Interviewer: The target is an O-methyltransferase from Pseudomonadota.

Target sequence: MKEAMTMRLSELKDELARFGAENDGRETERGRRMLNITPDTGEFLSVLVRFGQARRVLEIGTSNGYSTLWLAEAAAAIDGHVTTLESADDKVAMARATFARSGLAAHITLVQRDAGLWLAQAADA

Starting minibinder sequence: MRISEDGNTLYVEFNGQTLEVTFDTDRTVIASVSFKDGDNEIDVILVRDENGDPVLLIVIRPADDSQ

Computed backbone of the complex, before any changes:
Amino acid sequence: MKEAMTMRLSELKDELARFGAENDGRETERGRRMLNITPDTGEFLSVLVRFGQARRVLEIGTSNGYSTLWLAEAAAAIDGHVTTLESADDKVAMARATFARSGLAAHITLVQRDAGLWLAQAADA
Amino acid sequence: MRISEDGNTLYVEFNGQTLEVTFDTDRTVIASVSFKDGDNEIDVILVRDENGDPVLLIVIRPADDSQ
């Protein structure tokens, strides 16, 4: 029998990919589209996290959290953490629900901020 | 996915293309790659922080829809 947690993460990734494709096939406004990456890109990013041993990951462009799941899965495997930035209220709300369903919430920090302002503060470090 | 003989280049195939990512561990910016994925432009930088630890920076943004 398959483990429920394993089914949940892979099923969640498939659900988000399907939703994004269906949503973006209907939406003409850029702000309403999810613009999810492909699963192949998700796997590529996962490899970069692991191979690069990047225990700290900063993502700009959370959307509904699909790419963040790939990053956080890889980060969790190396005892790392993902910080992800999104400014849009509806996308932040979707992403929070996504992370809560994923089992990876302890490895993700979602920041609702304008990326330009956040990066300006980080650059002073 | 393949790694070069000297261990410094990663070859990754997806969407019918091969990306080459060369790592330069002597630099603050260890690796950098940019590519398109559907309607997204994706920029990835692997960089050392103030303690010398690797950090992955990723920007995922809409590509221009004009051709």
């Amino acid at each position: 029998m398959k483990e429920a947690m394993t089914m949940r993460l892979s099923e969640l990734k498939d659900e988000l990919a399907r939703f994004g494709a269906e949503n973006d096939g209907r939406e003409t406004e850029r702000g309403r589209r999810m613009l999810n990456i492909t699963p192949d890109t998700g796997e590529f990013l996962s490899v970069l996290v692991r191979f690069g041993q990047a225990r700290r990951v900063l993502e700009i462009g959370t959307s509904n959290g699909y790419s963040t799941l790939w990053l956080a899965e890889a980060a969790a495997a190396i005892d790392g953490h993902v910080t992800t930035l999104e400014s849009a209220d509806d996308k932040v709300a979707m992403a929070r629900a996504t992370f809560a369903r994923s089992g990876l919430a302890a490895h993700i920090t979602l920041v609702q901020r304008d990326a330009g302002l956040w990066l300006a503060q980080a650059a002073d470090a | 996915m393949r790694i070069s003989e000297d261990g410094n280049t990663l070859y990754v195939e997806f969407n019918g293309q091969t990306l080459e990512v060369t790592f330069d561990t002597d630099r603050t910016v260890i690796a950098s790659v940019s590519f398109k994925d559907g309607d997204n432009e994706i920029d990835v930088i692997l960089v050392r922080d103030e303690n010398g630890d690797p950090v992955l920076l990723i920007v995922i943004r809409p590509a221009d829809d004009s051709q």

All structures and binding outcomes here are computed rather than measured.

The first trial is I58V, in the binder's sixth strand. What happens?

Designer: Predicted affinity is about the same. Valine, one carbon smaller than isoleucine, keeps the backbone hydrogen bonds to the target's Leu58 and Ile60, still touches its Leu71, and also meets its Leu45. Either branched hydrophobic side chain seems to fit. The starting design remains the reference, the best so far, on which each trial builds.

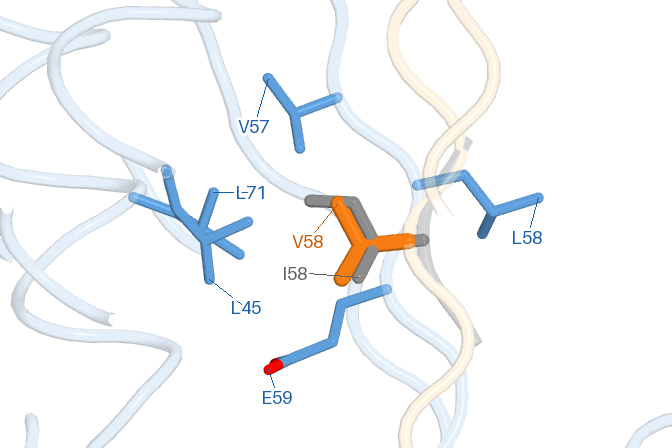
I58V, with the old side chain gray, the new one orange, and target residues including Leu45 and Leu71 blue. The close-ups each come from a single predicted structure, whose polar contacts are dashed; the text counts only contacts that most of the models share.

Interviewer: What about D39E, in a binder loop?

Designer: It is predicted to be harmless. Aspartate only grazes the target's Arg33 and Leu35, while the longer glutamate rests against that leucine. The added contact brings no evident benefit, so the reference stays.

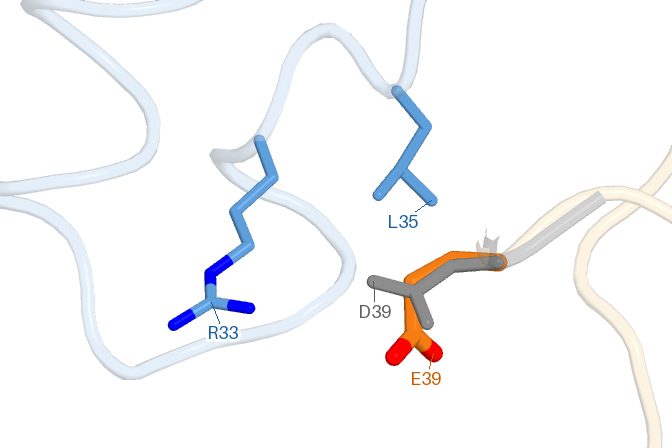
D39E beside the target's Arg33 and Leu35.

Interviewer: How does the loop substitution A63Y fare?

Designer: Predicted affinity holds level, and alanine stays. This position bonds to the target's Arg30 through its backbone, which tyrosine can do equally well. The ring finds no partner, and binder Asn40 stops leaning on target Leu35.

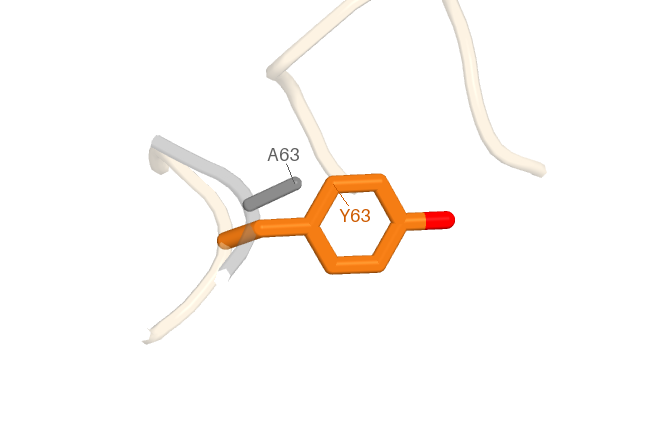
A63Y, with no target residue near enough to be drawn.

Interviewer: And D37Q, in the fourth strand?

Designer: There is no predicted gain or loss, so it is set aside. Glutamine keeps hydrogen bonds to the target's Thr38 and Thr41 but lacks aspartate's bond to the Thr38 backbone. Binder Phe14 also loses target Asp40, and binder Ala63 loses target Arg30. The remaining threonine bonds may be enough.

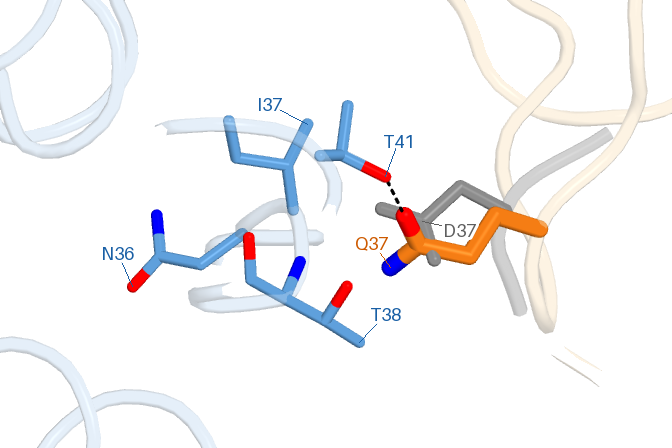
D37Q with the target's Ile37, Thr38 and Thr41.

Interviewer: What does L56I do in the sixth strand?

Designer: It leaves predicted affinity much as it is. Isoleucine preserves the backbone pairing with target Arg56 and Leu58 and the contacts with target Leu48 and Val57, and adds the target's Val49 and Ala54. Elsewhere some contacts slip, including binder Val33 with target Phe44, perhaps offsetting the additions. Leucine stays.

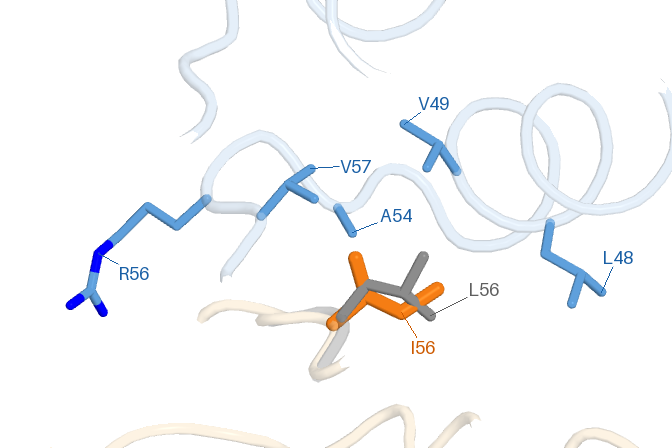
L56I among the target's Leu48, Val49, Ala54 and Val57.

Interviewer: What comes of T25F, in a loop?

Designer: Predicted affinity increases. Threonine has no lasting contact with the target, whereas phenylalanine lies against its Phe51 and Gly52 at the end of a helix. Binder Leu46 also reaches that glycine, though the bond from binder Ala63 to target Arg30 goes. Glycine leaves the helix backbone exposed, and a flat ring plausibly covers this surface well. This variant becomes the reference.

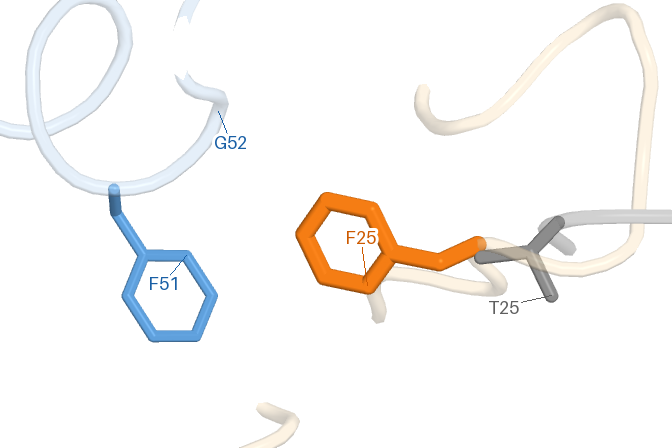
T25F next to the target's Phe51 and Gly52.

Interviewer: This trial combines F35N in the fourth strand with L56W and P62I in the sixth. What is the result?

Designer: A predicted loss, so none is kept. Binder Phe35 covers the target's Thr41 and Phe44, but asparagine holds neither, and binder Val21 and Val33 lose that phenylalanine too. Tryptophan adds target Ala54 and isoleucine adds target Arg30. Uncovering the target's aromatic ring is a likely cost, although the trial cannot separate the substitutions.

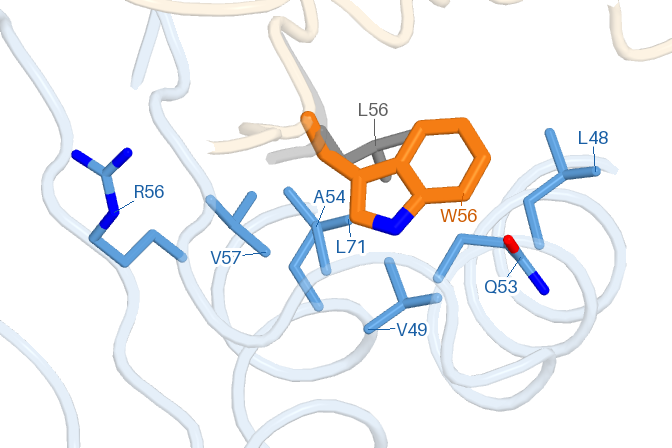
L56W with target residues including Leu48, Val49, Ala54 and Val57.

Interviewer: How about M1I at the amino terminus, with P54T and V55Q in the sixth strand?

Designer: Together they are predicted to be harmful, and the reference stands. Isoleucine loses methionine's contact with target Val47. Threonine keeps target Gln53, adding the target's Ala54 and a backbone bond to its Arg55, while glutamine touches target Arg56 as valine does. The lost methionine contact or glutamine's weaker preference for strands could matter, but the contacts give no clear cause.

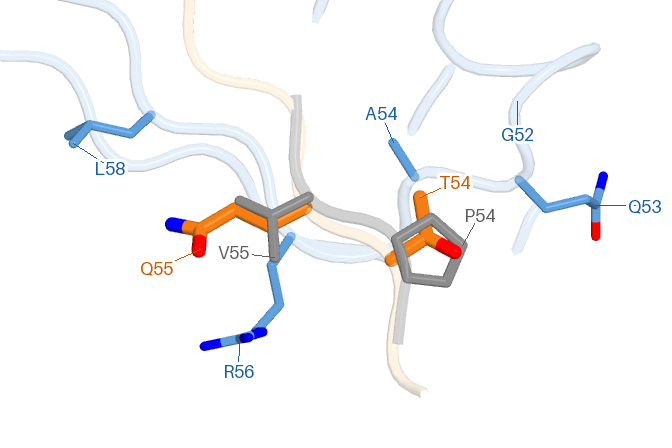
P54T and V55Q near the target's Gln53, Ala54 and Arg56.

Interviewer: What if F14I, in the second strand, comes with D39E and I58V?

Designer: That gives a predicted gain, and all three enter the reference. Phenylalanine only brushes target Thr41, while isoleucine settles against target Phe44, and neighbouring binder Asn15 gains hydrogen bonds to target Thr38 and Asp40. Binder Glu39 touches the target's Leu35 and forms a salt bridge with its Arg33, and binder Val58 again adds target Leu45. D39E and I58V are each neutral in the starting design, which hints at F14I, but the effect could belong to the combination.

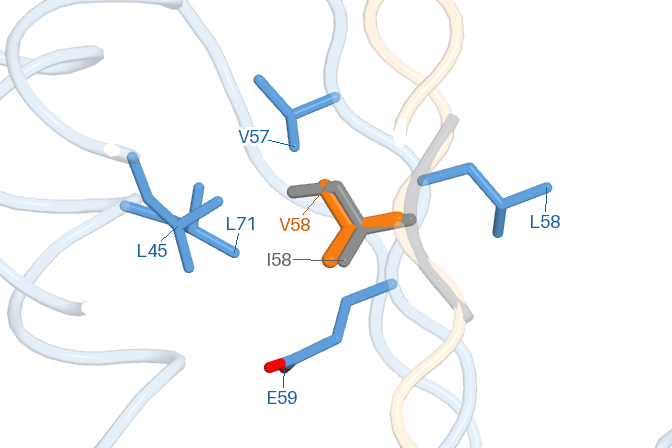
I58V with the target's Leu45, Leu58 and Leu71.

Interviewer: What follows from the loop substitution N15G?

Designer: Predicted affinity hardly moves, and asparagine stays. Glycine gives up the bonds to target Thr38 and Asp40, while binder Met1 and Leu10 pick up target Phe44. Either those contacts compensate, or the polar bonds are worth little in competition with water.

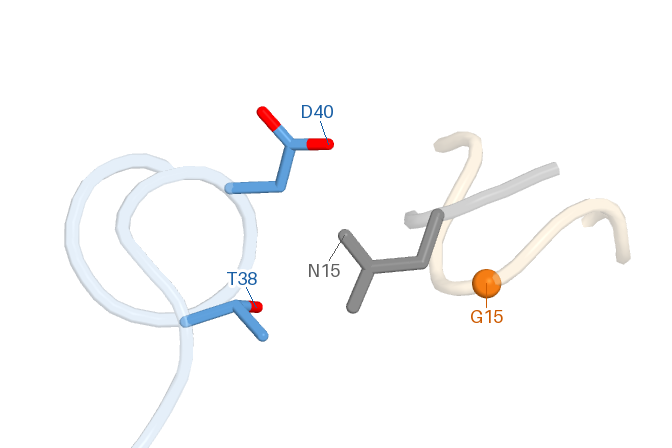
N15G beside the target's Thr38 and Asp40.

Interviewer: And I14F, D37E and I60V together, all in strands?

Designer: Predicted affinity decreases, so they are dropped. Back at position 14, phenylalanine loses target Phe44 and merely skims target Thr41, while binder Asn15 loses its backbone bond to target Asp40. Glutamate retains the bonds to the target's threonines, and valine retains its contacts with target Ile37 and Ile60. The visible losses cluster around binder position 14, which is suggestive without isolating it.

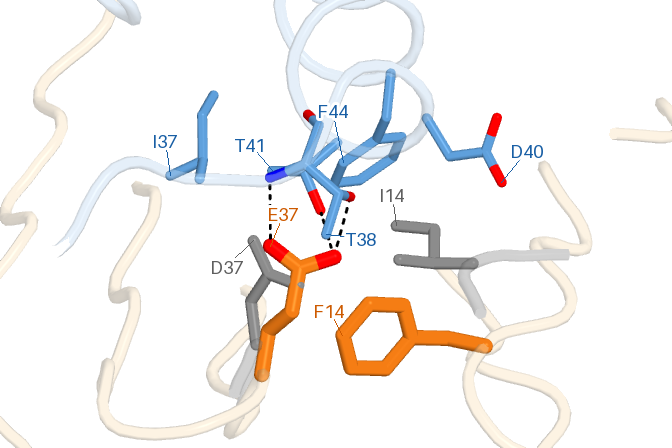
D37E and I14F with the target's Thr38, Asp40, Thr41 and Phe44.

Interviewer: What does D64E do, in the binder's tail?

Designer: It is predicted to be neutral and is not carried forward. Aspartate has only a glancing contact with target Arg30, and glutamate has no steady partner. Binder Asp65 loses its salt bridge to that arginine, suggesting that this pairing contributes little.

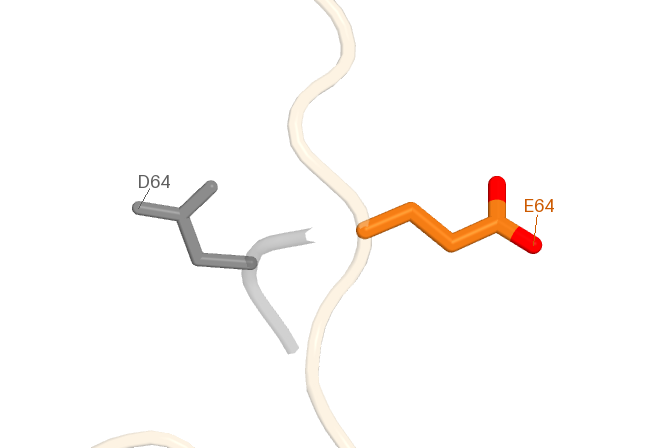
D64E, with no target residue within drawing range.

Interviewer: How does E5R, in the first strand, turn out?

Designer: It is predicted to be helpful, and the reference now includes it. Glutamate makes no stable target contact, but arginine lies against target Phe51. Its long side chain and flat, positive tip suit an aromatic ring, which may explain the result. Other contacts shift too: binder Met1 trades target Val47 for Asp40 and Glu43, and binder Asn15 lets go of target Thr38.

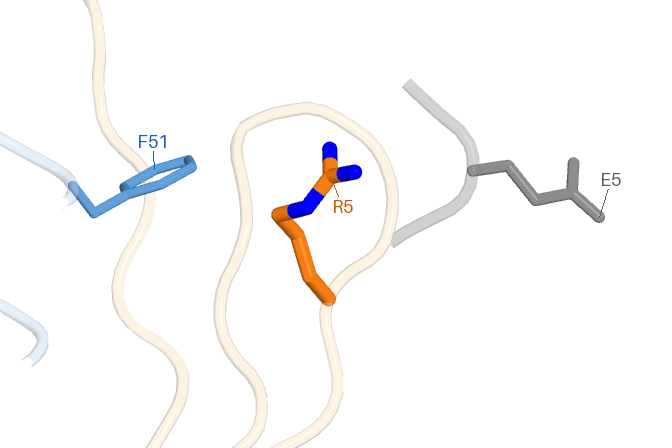
E5R by the target's Phe51, with the old binder laid onto the new pose.

Interviewer: What about L56D, in the sixth strand?

Designer: Predicted affinity decreases, so leucine is retained. The backbone pairing and the contact with target Val57 survive, but aspartate exchanges target Val49 for Ala54. Placing a charge among these nonpolar side chains probably costs it favorable interactions with water. That fits the earlier tolerance of isoleucine here.

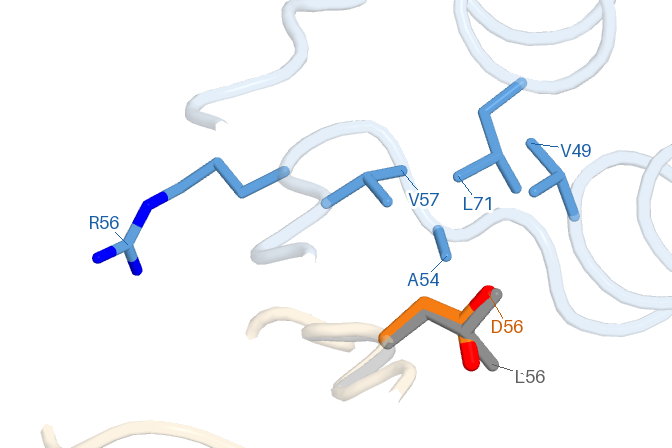
L56D among the target's Val49, Ala54 and Val57.

Interviewer: Take I14N in the second strand, with I60N and P62Q in the sixth. What happens?

Designer: The set brings a predicted loss and is discarded. Binder Asn14 hydrogen-bonds to target Thr41 but gives up isoleucine's fit against the target's Asp40, Thr41 and Phe44. Binder Asn60 keeps its backbone pairing but loses target Ile37, and binder Gln62 loses target Arg30. Binder Asn15 gains bonds, yet the new polar contacts apparently cannot replace the nonpolar ones. No single substitution can be blamed.

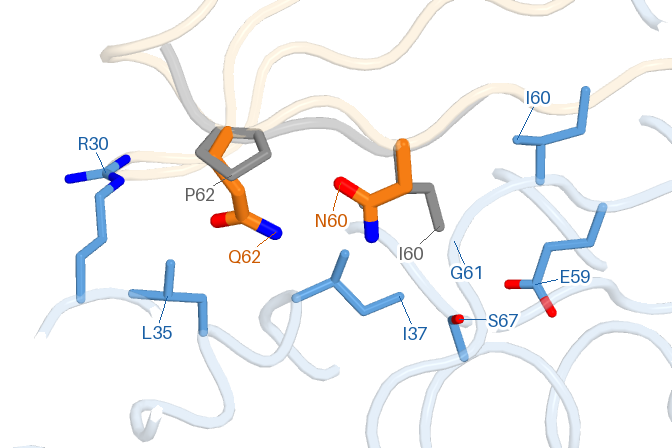
I60N and P62Q with the target's Arg30, Leu35, Ile37 and Ile60.

Interviewer: And I14M and N15Q, along with L46I in the fifth strand?

Designer: These are predicted to be harmless, leaving the reference as it is. Methionine loses target Thr41 but still covers the target's Asp40 and Phe44. Glutamine bonds to target Thr38 instead of Thr41, and isoleucine has a looser hold on target Gly52. A flexible hydrophobic side chain seems acceptable at position 14, at least in this company.

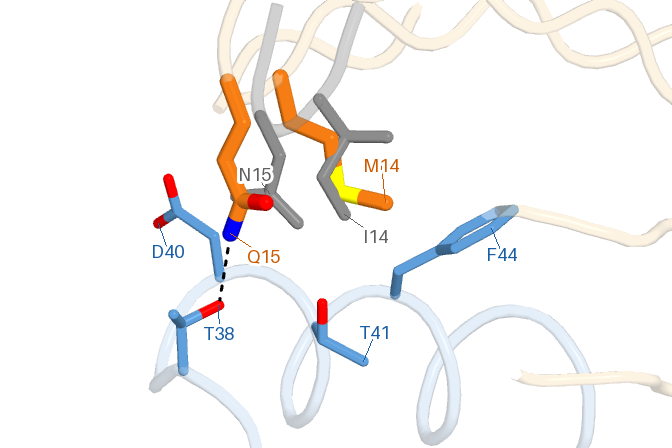
I14M and N15Q near the target's Thr38, Asp40, Thr41 and Phe44.

Interviewer: What is the effect of the loop substitutions F23Y and F25Q, with D37G in the fourth strand?

Designer: A decrease in predicted affinity, and none is adopted. Tyrosine keeps the target's Phe51 and Gly52 but loses its Leu48. Glutamine gives up the ring's contact with target Gly52, and glycine removes aspartate's whole network with target Ile37, Thr38 and Thr41. Separate patches are eroded at once, so either or both could be responsible.

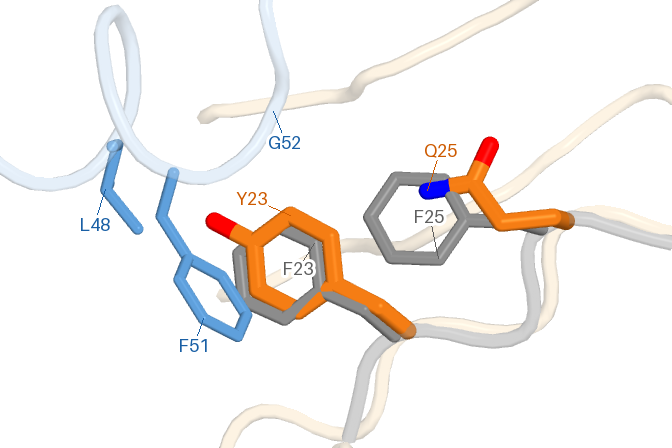
F23Y and F25Q by the target's Leu48, Phe51 and Gly52.

Interviewer: How does A63D fare, in the tail?

Designer: Predicted affinity is essentially unchanged, as is the reference. Alanine here scarcely reaches target Arg30, and aspartate makes no lasting contact despite its complementary charge. With tyrosine also neutral, this side chain appears to matter little.

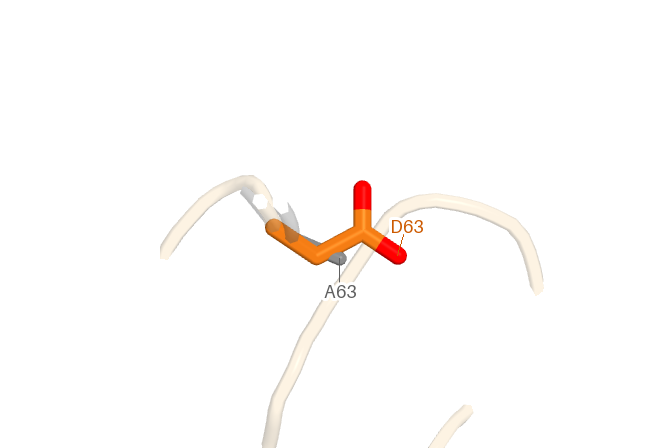
A63D, with no target residue close enough to appear.

Interviewer: What about V21F in the third strand, with V58K and I60E in the sixth?

Designer: The combination is predicted to be harmful and is left behind. Phenylalanine reaches the target's Phe44 and Leu48, where valine only grazes the former. Lysine gains a salt bridge to target Glu59 and a hydrogen bond to target Ser67, but loses target Leu71. Glutamate loses both target Ile37 and the backbone pairing with target Ile60, and sits near the like charge of target Glu59. Repulsion and disrupted pairing plausibly outweigh the additions, though the individual effects are unresolved.

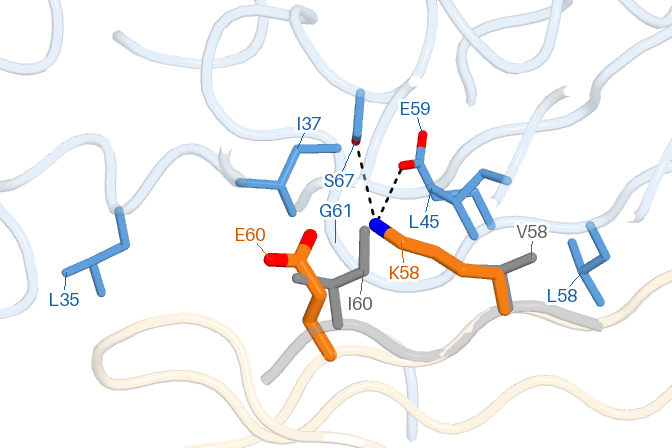
V58K and I60E with the target's Ile37, Leu45, Glu59 and Ser67.

Interviewer: Which design ranks best overall?

Designer: The one carrying E5R, F14I, T25F, D39E and I58V. It shows a large predicted gain over the start, and its interface is modelled with confidence.

Its sequence is: MRISRDGNTLYVEINGQTLEVTFDFDRTVIASVSFKDGENEIDVILVRDENGDPVLLVVIRPADDSQ

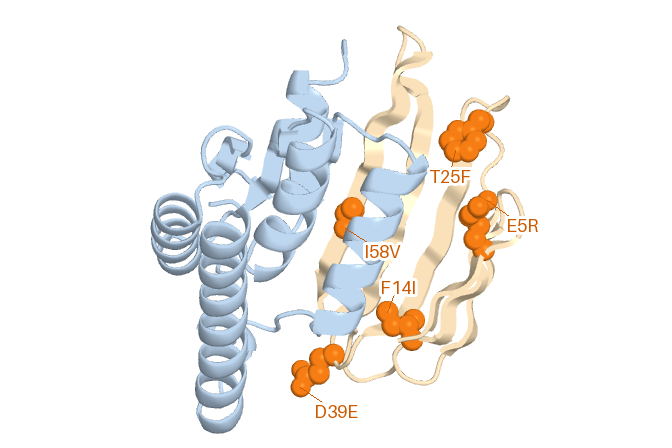
The final complex, with the target pale blue, the binder pale orange, and side chains that differ from the start as orange spheres.

Interviewer: So what does this target want from a binder?

Designer: The predictions favor a strand that pairs with the backbone of the target's Arg56, Leu58 and Ile60, carrying aliphatic side chains: leucine or isoleucine at binder position 56, valine or isoleucine at 58, and isoleucine at 60.

They also favor hydrophobic cover along the neighbouring target helix. Binder Ile14 and Phe35 help enclose target Phe44, while binder Phe23, Phe25 and Arg5 cover the patch at target Phe51 and Gly52. Phe25 and Arg5 have the clearest support, each giving a predicted gain as a single substitution. At the polar edge, binder position 37 suits a hydrogen-bonding partner for target Thr38 and Thr41, such as aspartate or glutamine, while binder positions 15, 63 and 64 tolerate change.

The predictions disfavor aspartate at binder position 56. With less certainty, because those substitutions come in groups, they also disfavor charges at 58 and 60 and polar replacements at 14, 25, 35 and 60. They lean toward keeping the nonpolar surfaces covered, even when giving them up would bring a new hydrogen bond or salt bridge.